The target is creatininase, an enzyme that hydrolyzes creatinine to creatine, and the binder was a 125-residue nanobody.

Target sequence: MDIASATWTDVGELEADLAVVPVGSTEQHGPHAPLGADVLTAEAVADAGLERTDRDVLRAPAIPIGVAEEHRQFPGTMWVSPDTFRSYVSEAVQSLAHHGVERVVLVNGHGGNVDALREVGARLTRDGDAYTVPFTWFNAVGEHSADMGHGGPLETALLRHVEPELVREDRIEEARDGAADGWGEWTSYVNLAYDSAQFSENGVVGDPAEGDAERGEKLLELAAESLVRLLDAVAERDVSVADSR

Starting nanobody: DVQLVESGGGLVQPGGSLRLSCAASGRIDDDIAAGWFRQAPGKAREFVVAIYLGTTYGDAVSLEGRFTISRDNAKNTVYLQINSLRPEDTAVYYCASGGGLYYGYVGAKGAYPYWGQGTLVTVSS

The predicted pose of the binder on its target:
């Protein structure tokens, strides 16, 4: 059930104890892809998983601004501090827990959020608010995960499948030509770059031309199947709250 | 800068085993991610397995638990044990290190700054 389009009485009648929260960012994804790519892809994966499960699951509104200061040189990028992001996600989950949600899966589309979401999930669970785990979709697509970049083949492929009108096809060659092959600038295992502009001319990592809509459909299927397996495991887990905190 | 050298590839029969080695020119400790990738002829380079902070990462279901990573920090060496070899395992195997969870996944090839030249494994059918 999509909370944002439901009434409070619809939510109350469902009595679901499991929720999914899509989590993204608003940040550059090259000249060819929308700033909202992480939100759009996280929502698509969450919704595809919810279509495949027969469990009653609440779908929360997406969190659209994440940990993205590393993209600050590129116009339209919006970010919060890691502390603010952790607090915001925690309070959103705590409000769900107040109404009886015992289990939450944070469906993440942004690599910069990963560390913060891991910390938030552990804190919420240990404090007994709700059993909370992060799920980063591009880690859960089998052999395709090796191609993860930024505005690269995976994100471009998925967007071509779910939001084809938002991909600037006339800019794919430009995106490829200015892309980096990998992240960072490295010496002796130390990354000398803090910002994507220091190693990528246009902010892209990987080759967006290697991601067509057919690949995007396969990615969505794989991610959604992985999410359903996680939802089943989370739903079946004994999440009894410990007495001590 | 950092150099990685793979060894131990070769020709094997189906059902056989190989142990690949990756020697690093610098220290590789538990806080430095190390991984193995492979590339079959005409295919994209794919993630096999990695180790970071004592945790092993890999798709055990698709690889059926046949691939095991280990490390010997005293020798600055990372190993890949490959068991029950199949013709489909024929590929160039690459060692990668550094970066790690920089962008949330040790399996992303773009997260690794350092790569070896590769060692060929051929499984004859």
């Amino acid at each position: 059930m999509d909370i944002a389009s439901a009434t409070w009485t619809d939510v109350g009648e469902l009595e679901a104890d499991l929720a999914v929260v899509p989590v993204g960012s608003t940040e550059q994804h090259g000249p060819h892809a929308p700033l909202g790519a992480d939100v759009l892809t996280a929502e698509a994966v969450a919704d595809a998983g919810l279509e495949r499960t027969d469990r009653d699951v609440l779908r929360a509104p997406a969190i659209p601004i994440g940990v993205a200061e590393e993209h600050r040189q590129f116009p339209g990028t919006m970010w919060v501090s890691p502390d603010t992001f952790r607090s915001y996600v925690s309070e959103a989950v705590q409000s769900l827990a107040h109404h009886g949600v015992e289990r939450v899966v944070l469906v993440n589309g942004h690599g910069g959020n990963v560390d913060a979401l891991r910390e938030v999930g552990a804190r919420l669970t240990r404090d007994g608010d709700a059993y909370t785990v992060p799920f980063t979709w591009f880690n859960a697509v089998g052999e395709h995960s090796a191609d993860m970049g930024h505005g690269g083949p995976l994100e471009t492929a998925l967007l071509r499948h779910v939001e084809p009108e938002l991909v600037r096809e006339d800019r794919i060659e430009e995106a490829r030509d200015g892309a980096a092959d990998g992240w960072g600038e490295w010496t002796s295992y130390v990354n000398l770059a803090y910002d994507s502009a220091q190693f990528s001319e246009n902010g892209v990592v990987g080759d967006p031309a290697e991601g067509d809509a057919e690949r995007g459909e396969k990615l969505l299927e794989l991610a959604a199947e992985s999410l359903v397996r996680l939802l089943d495991a989370v739903a079946e887990r004994d999440v009894s709250v410990a007495d001590s905190r | 800068d950092v150099q990685l050298v793979e060894s131990g590839g070769g020709l094997v029969q189906p059902g056989g085993s190989l142990r690949l080695s990756c020697a690093a020119s610098g220290r590789i400790d538990d806080d430095i991610a190390a991984g193995w990738f492979r590339q079959a002829p005409g295919k994209a380079r794919e993630f096999v397995v990695a180790i970071y902070l004592g945790t092993t990462y890999g798709d055990a279901v698709s690889l059926e638990g046949r691939f095991t990573i280990s490390r010997d920090n005293a020798k600055n060496t990372v190993y890949l044990q490959i068991n029950s070899l199949r013709p489909e395992d024929t590929a160039v195997y690459y060692c990668a290190s550094g970066g790690g969870l920089y962008y949330g996944y040790v399996g992303a090839k773009g997260a690794y700054p350092y790569w070896g030249q590769g060692t060929l494994v051929t499984v004859s059918s």

The site combined helical residues of the target, including Asn139, Ser145, Ala146 and Asp147, with loops bearing Met148 and the aromatics Trp183, Trp186 and Tyr189. The nanobody met it mainly through CDR3. Numbering is sequential along each chain rather than by an antibody scheme. All structures and effects on binding described here were computed, not measured.

Each variant made one swap in the best design so far, the incumbent, and was compared with it.

## Variant 1: A108E

Ala108, in the binder's CDR3, rested against the target's Met148. With glutamate there, predicted binding was far weaker, and the swap was dropped. The model found no reliable way to seat the nanobody, so there were no new contacts to inspect. A long, charged side chain probably suited this nonpolar spot poorly.

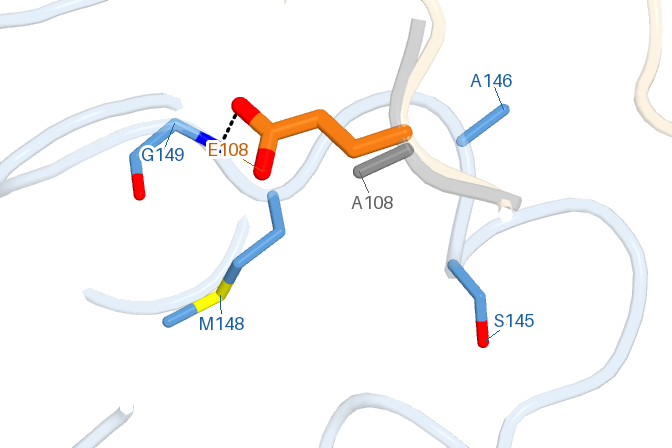
A108E, with the old side chain in gray, the new one in orange and the target's Ser145, Ala146, Met148 and Gly149 in blue. Here and below, any dashes link polar atoms that lie close in one sampled model; only those that persist from model to model count as bonds in the text.

## Variant 2: K109L

The binder's Lys109 formed a salt bridge with the target's Asp147, and both leaned on Ala146 and shared a backbone hydrogen bond with it. Leucine was computed to be unfavorable, so lysine stayed. Both Ala146 contacts survived, but the salt bridge was gone. Its loss may have contributed, though one swap could not separate the effect of charge from that of shape.

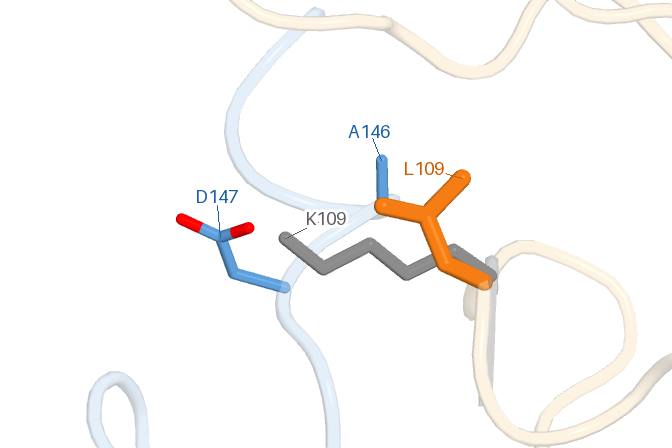
K109L beside the target's Ala146 and Asp147.

## Variant 3: G107A

Gly107 of CDR3 only grazed the target's Ser145 and Ala146. Adding a methyl group brought a predicted gain, and this variant became the incumbent. Ala107 settled against Ser145, while the binder's Tyr103 lost its contact with the target's Trp183. The methyl likely filled a small gap, and may also have steadied the loop, since alanine allows fewer backbone conformations than glycine.

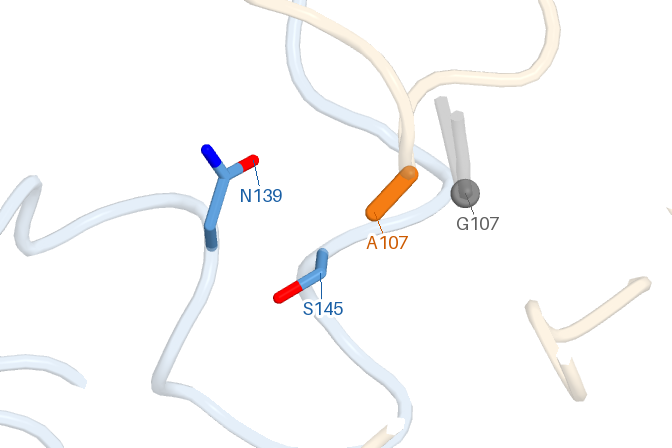
G107A with the target's Asn139 and Ser145.

## Variant 4: G104L

The backbone of the binder's Gly104 made a hydrogen bond to the target's Asn139. Leucine was predicted to be strongly deleterious and was discarded. No dependable bound arrangement emerged. Glycine fits tight spaces and takes backbone angles that other residues resist, and either property could have mattered here.

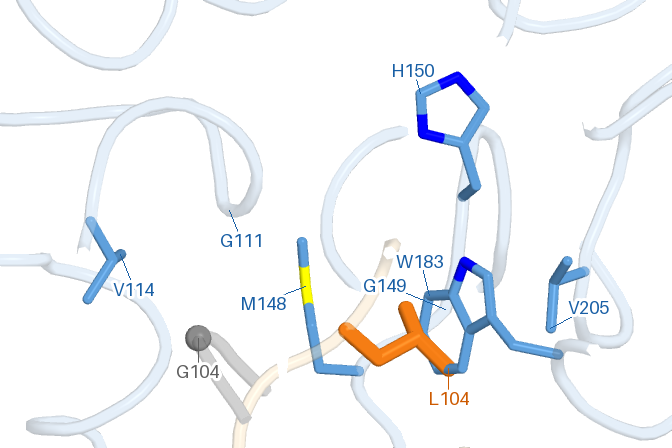
G104L laid onto the earlier design's pose, with target residues including Val114, Met148, His150 and Trp183.

## Variant 5: S97F

Ser97, at the base of CDR3, lay against the target's Tyr189 and hydrogen-bonded to it. Phenylalanine left predicted binding about the same, and the incumbent stood. The new ring touched Tyr189 but could not make the hydrogen bond. Aromatic contact plausibly made up for the missing polar one.

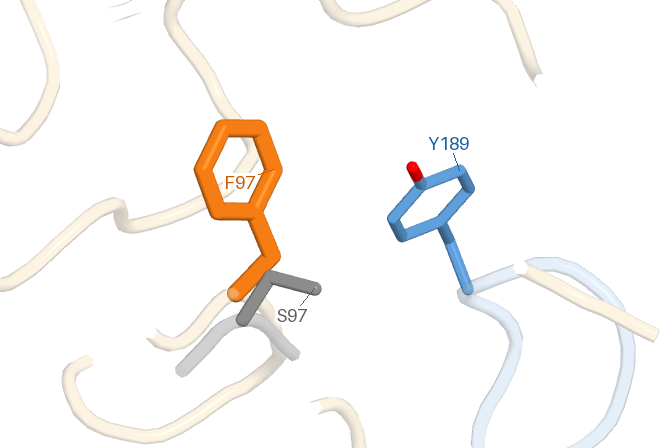
S97F next to the target's Tyr189.

## Variant 6: K109G

In the incumbent, Lys109 had its salt bridge to the target's Asp147 and its backbone hydrogen bond to Ala146. Swapping it for glycine caused a large predicted loss, and lysine was retained. Only the backbone bond remained. Leucine had also lacked the charge and suffered less, albeit in the starting design, which suggested that side-chain bulk or backbone restraint mattered here.

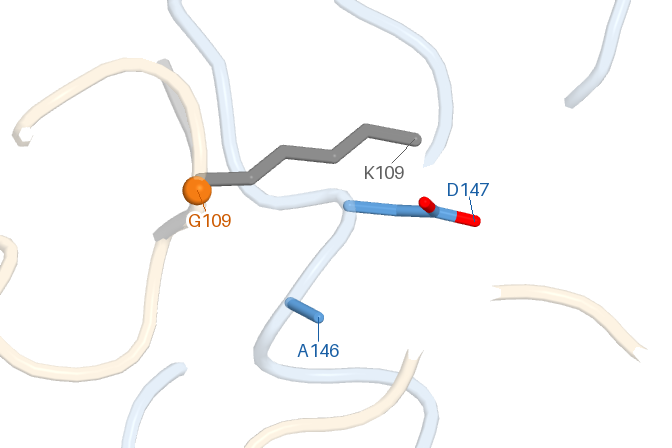
K109G with the target's Ala146 and Asp147.

## Variant 7: V106N

The binder's Val106 made only glancing contact with the target's Asn139. By the model, the asparagine variant was much less likely to bind, and it was set aside. It yielded no trustworthy complex. Valine's faint contact did not explain so large an effect; perhaps its branched, nonpolar side chain helped hold CDR3 in shape.

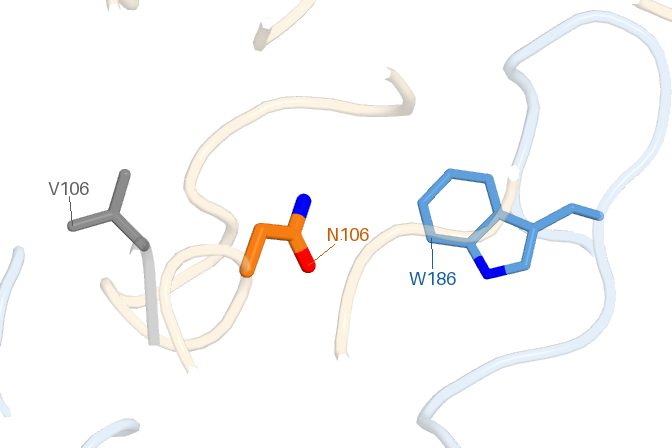
V106N laid onto the earlier design's pose, with the target's Trp186.

## Variant 8: S97H

The binder's Ser97 still touched the target's Tyr189 and shared a hydrogen bond with it. With histidine, predicted binding was stronger, and the new incumbent carried both Ala107 and His97. Histidine kept both kinds of contact with Tyr189, and the binder's Tyr103 gained one with the target's Gly112. The imidazole probably combined what serine and phenylalanine had offered separately: a hydrogen-bonding group and a flat ring.

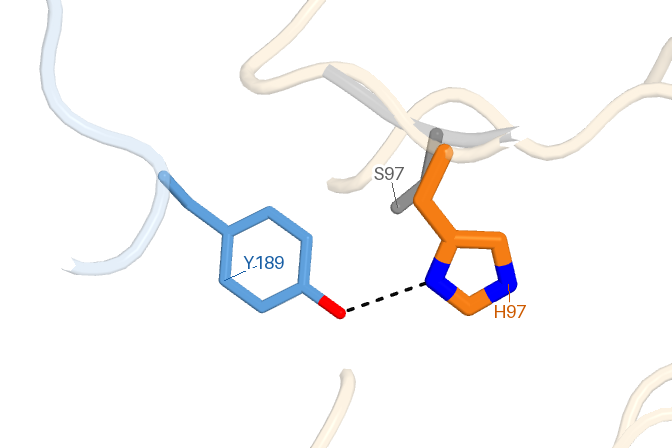
S97H beside the target's Tyr189.

## Variant 9: G98A

Gly98 of CDR3 just brushed the target's Tyr189. Alanine was predicted to be neutral and was not adopted. It remained at the fringe of Tyr189, so there was apparently room for a methyl group but little for it to touch.

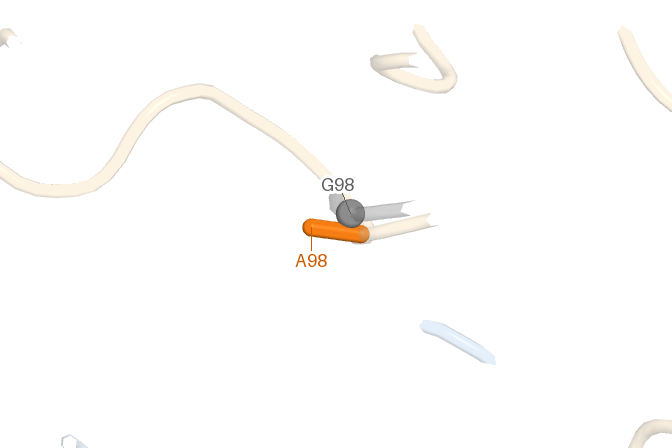
G98A, with no target residue close enough to be drawn.

## Variant 10: H97V

The binder's His97 met the target's Tyr189 through both packing and a hydrogen bond. Valine was computed to be highly unfavorable, so histidine stayed. Val97 still touched Tyr189 but made no hydrogen bond, and a new bond to that tyrosine from the backbone of the binder's Gly26 did not compensate. Of the four residues seen at this position, only valine had neither a ring nor a polar group, which may explain the result.

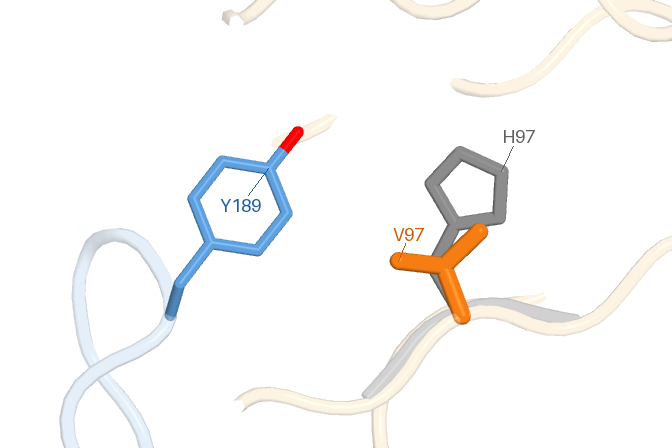
H97V against the target's Tyr189.

## Variant 11: G99T

The binder's Gly99 skimmed the target's Trp186 and Tyr189. Threonine gave a predicted loss and was not kept.

Thr99 pressed against both rings, and other contacts appeared: the binder's Val2 with the target's Ser188, Tyr102 with Phe199, and a hydrogen bond from Tyr105 to the backbone of Gly111. However, the binder's Tyr103 lost its hydrogen bond to the target's Glu70 and its packing against Glu70 and Gly111. The added bulk seemed to shift the loop, giving up more than it gained.

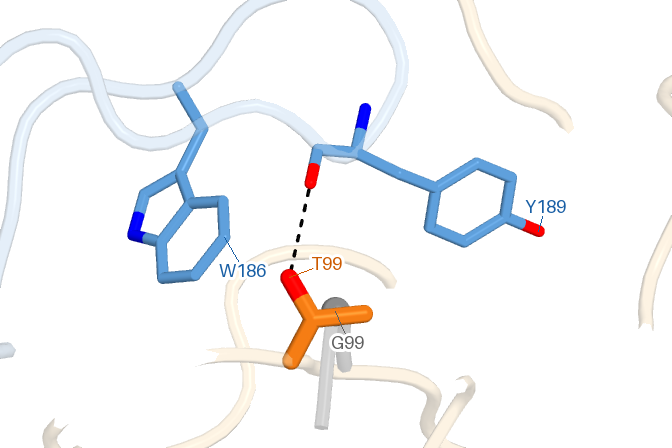
G99T with the target's Trp186 and Tyr189.

## Variant 12: G110T

Gly110 of the binder shared a backbone-to-backbone hydrogen bond with the target's Trp183. Predicted binding was weaker with threonine, and the incumbent stood.

Thr110 kept that bond, added one to the backbone of the target's Met148 and touched Gly182 and Val205. The binder's Tyr103 also reached Trp183, and Lys109 leaned on Ala146. But the binder's Ala108 and Ala111 both came away from Trp183, suggesting that making room for threonine spoiled a close fit around that ring.

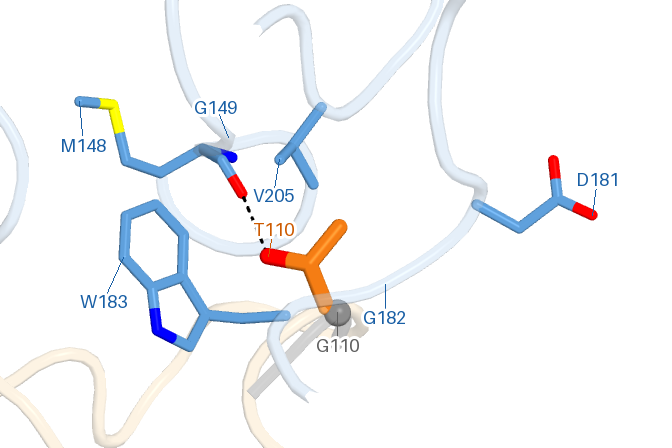
G110T among target residues including Met148, Gly182, Trp183 and Val205.

## Variant 13: A107K

The binder's Ala107 sat against the target's Ser145. Lysine was predicted to be deleterious, so alanine remained. Lys107 preserved the Ser145 contact and hydrogen-bonded to the backbone of the target's Asn139, yet Ala108 and Ala111 of the binder again lost touch with Trp183. A methyl apparently fitted here, while a long side chain disturbed its neighbors.

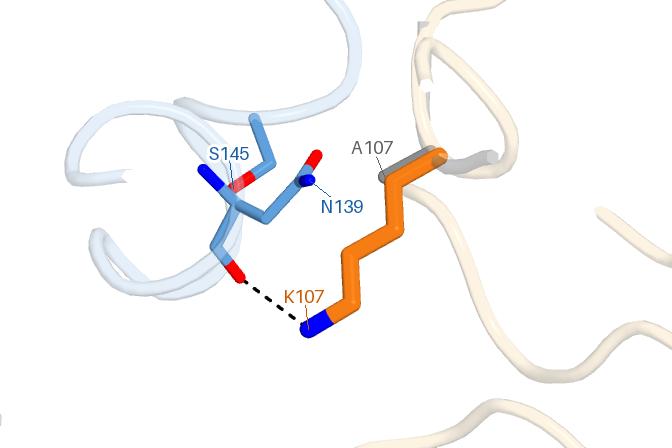
A107K near the target's Asn139 and Ser145.

## Variant 14: D59G

Asp59, in the binder's CDR2, lay at the edge of the target's Gly142. Glycine made no appreciable difference to predicted binding and was not carried forward. Gly59 had no consistent target contact, while the binder's neighboring Ala60 moved up against Gly142. The aspartate had probably contributed little.

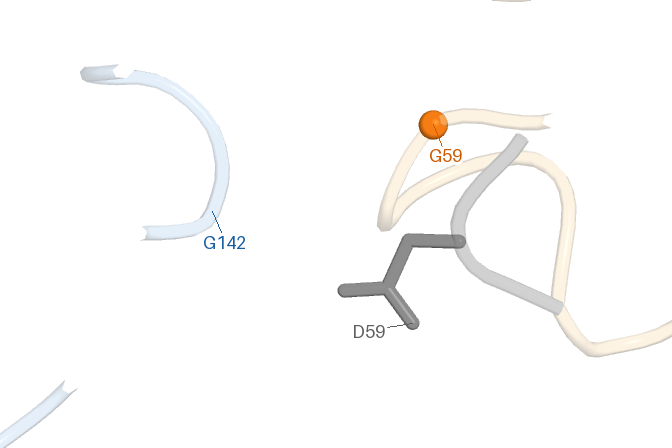
D59G with the target's Gly142.

## Variant 15: A108G

In the incumbent, Ala108 nestled against the target's Met148 and Trp183. Removing its methyl group produced a large predicted loss, and the swap was dropped.

Gly108 only grazed the target's Ser145, Ala146 and Met148. The binder's Tyr105 and Ala111 lost Trp183, and Tyr105 lost Gly111 too. Its Tyr103 found hydrogen bonds to the target's Glu27 and His71 and a contact with His110. Taken with the glutamate result, this suggested that a small nonpolar side chain at 108 anchored the loop.

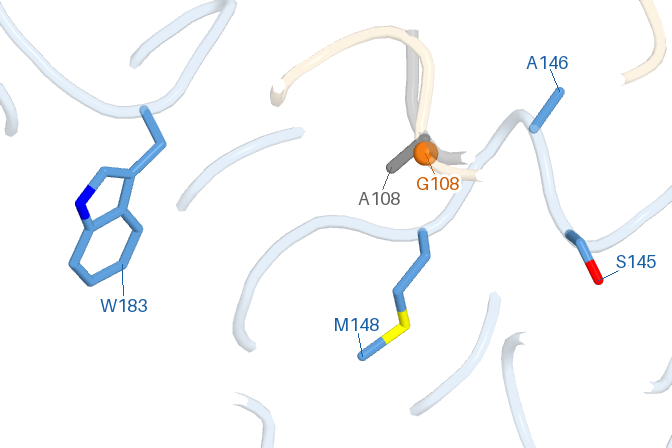
A108G with the target's Ser145, Ala146, Met148 and Trp183.

## Variant 16: K109I

The binder's Lys109 bridged to the target's Asp147 and was hydrogen-bonded, backbone to backbone, with Ala146. Isoleucine was computed to be roughly neutral, leaving the incumbent in place. Ile109 kept the backbone bond and lay against Ala146 with no salt bridge, so the charge appeared to be replaceable.

Leucine had made the same contacts and fared worse, which the contacts did not explain. Isoleucine's branching near the backbone may have helped, but the two were also tested in different incumbents.

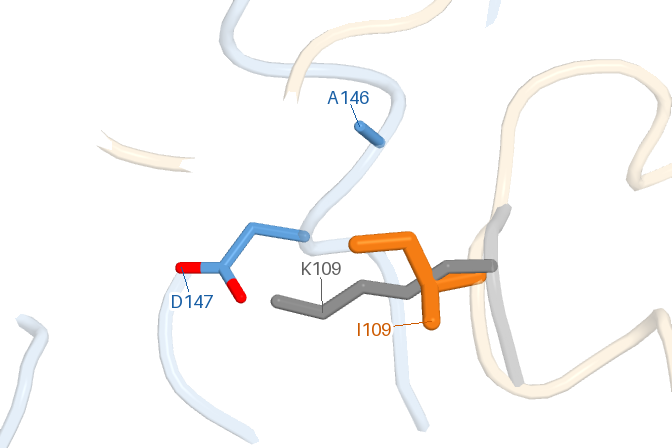
K109I beside the target's Ala146 and Asp147.

## The final design

The best design carried S97H+G107A, and its predicted binding was far stronger than that of the start, with a confidently modelled interface.

Final nanobody: DVQLVESGGGLVQPGGSLRLSCAASGRIDDDIAAGWFRQAPGKAREFVVAIYLGTTYGDAVSLEGRFTISRDNAKNTVYLQINSLRPEDTAVYYCAHGGGLYYGYVAAKGAYPYWGQGTLVTVSS

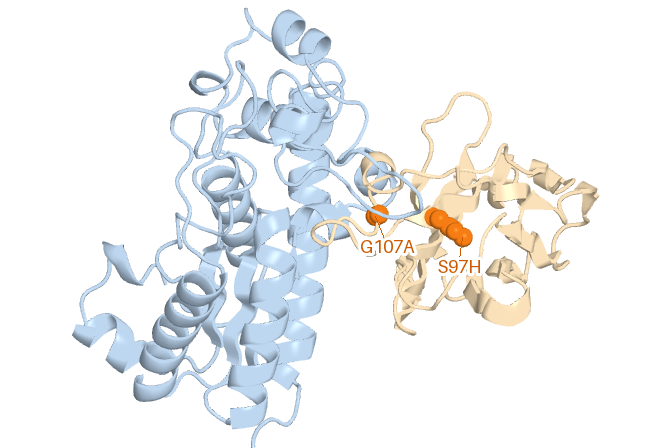
The whole final complex, with the target in pale blue, the binder in pale orange and the side chains that differ from the start as orange spheres.

The predictions favored a CDR3 fitted closely around the target's aromatic loop. The target's Tyr189 was best served by a ring that could also hydrogen-bond, the binder's His97, with Val2, Ile32 and Tyr114 alongside. Trp186 met the binder's Tyr102, Pro113 and Tyr114. Trp183 was surrounded by Tyr102, Tyr105, Ala108 and Ala111, and every variant that pulled Ala111 away from it had weaker predicted binding.

Near the target's Ser145 and Met148, the model preferred alanine at binder positions 107 and 108 to both glycine and the long, charged residues tried. Position 109 did best with lysine, paired with the target's Asp147, or isoleucine, resting on Ala146. The predictions also favored keeping Val106 and the glycines at 104 and 110, whose backbones bonded to the target's Asn139 and Trp183. Binder positions 59 and 98 tolerated the swaps tested without a predicted gain.

The changes to avoid, by the model, were added bulk at 99, 104 or 110, valine at 97, asparagine at 106, leucine at 109, and glycine at 108 or 109. New contacts did not lead to a predicted gain when they came at the cost of the loop's existing fit.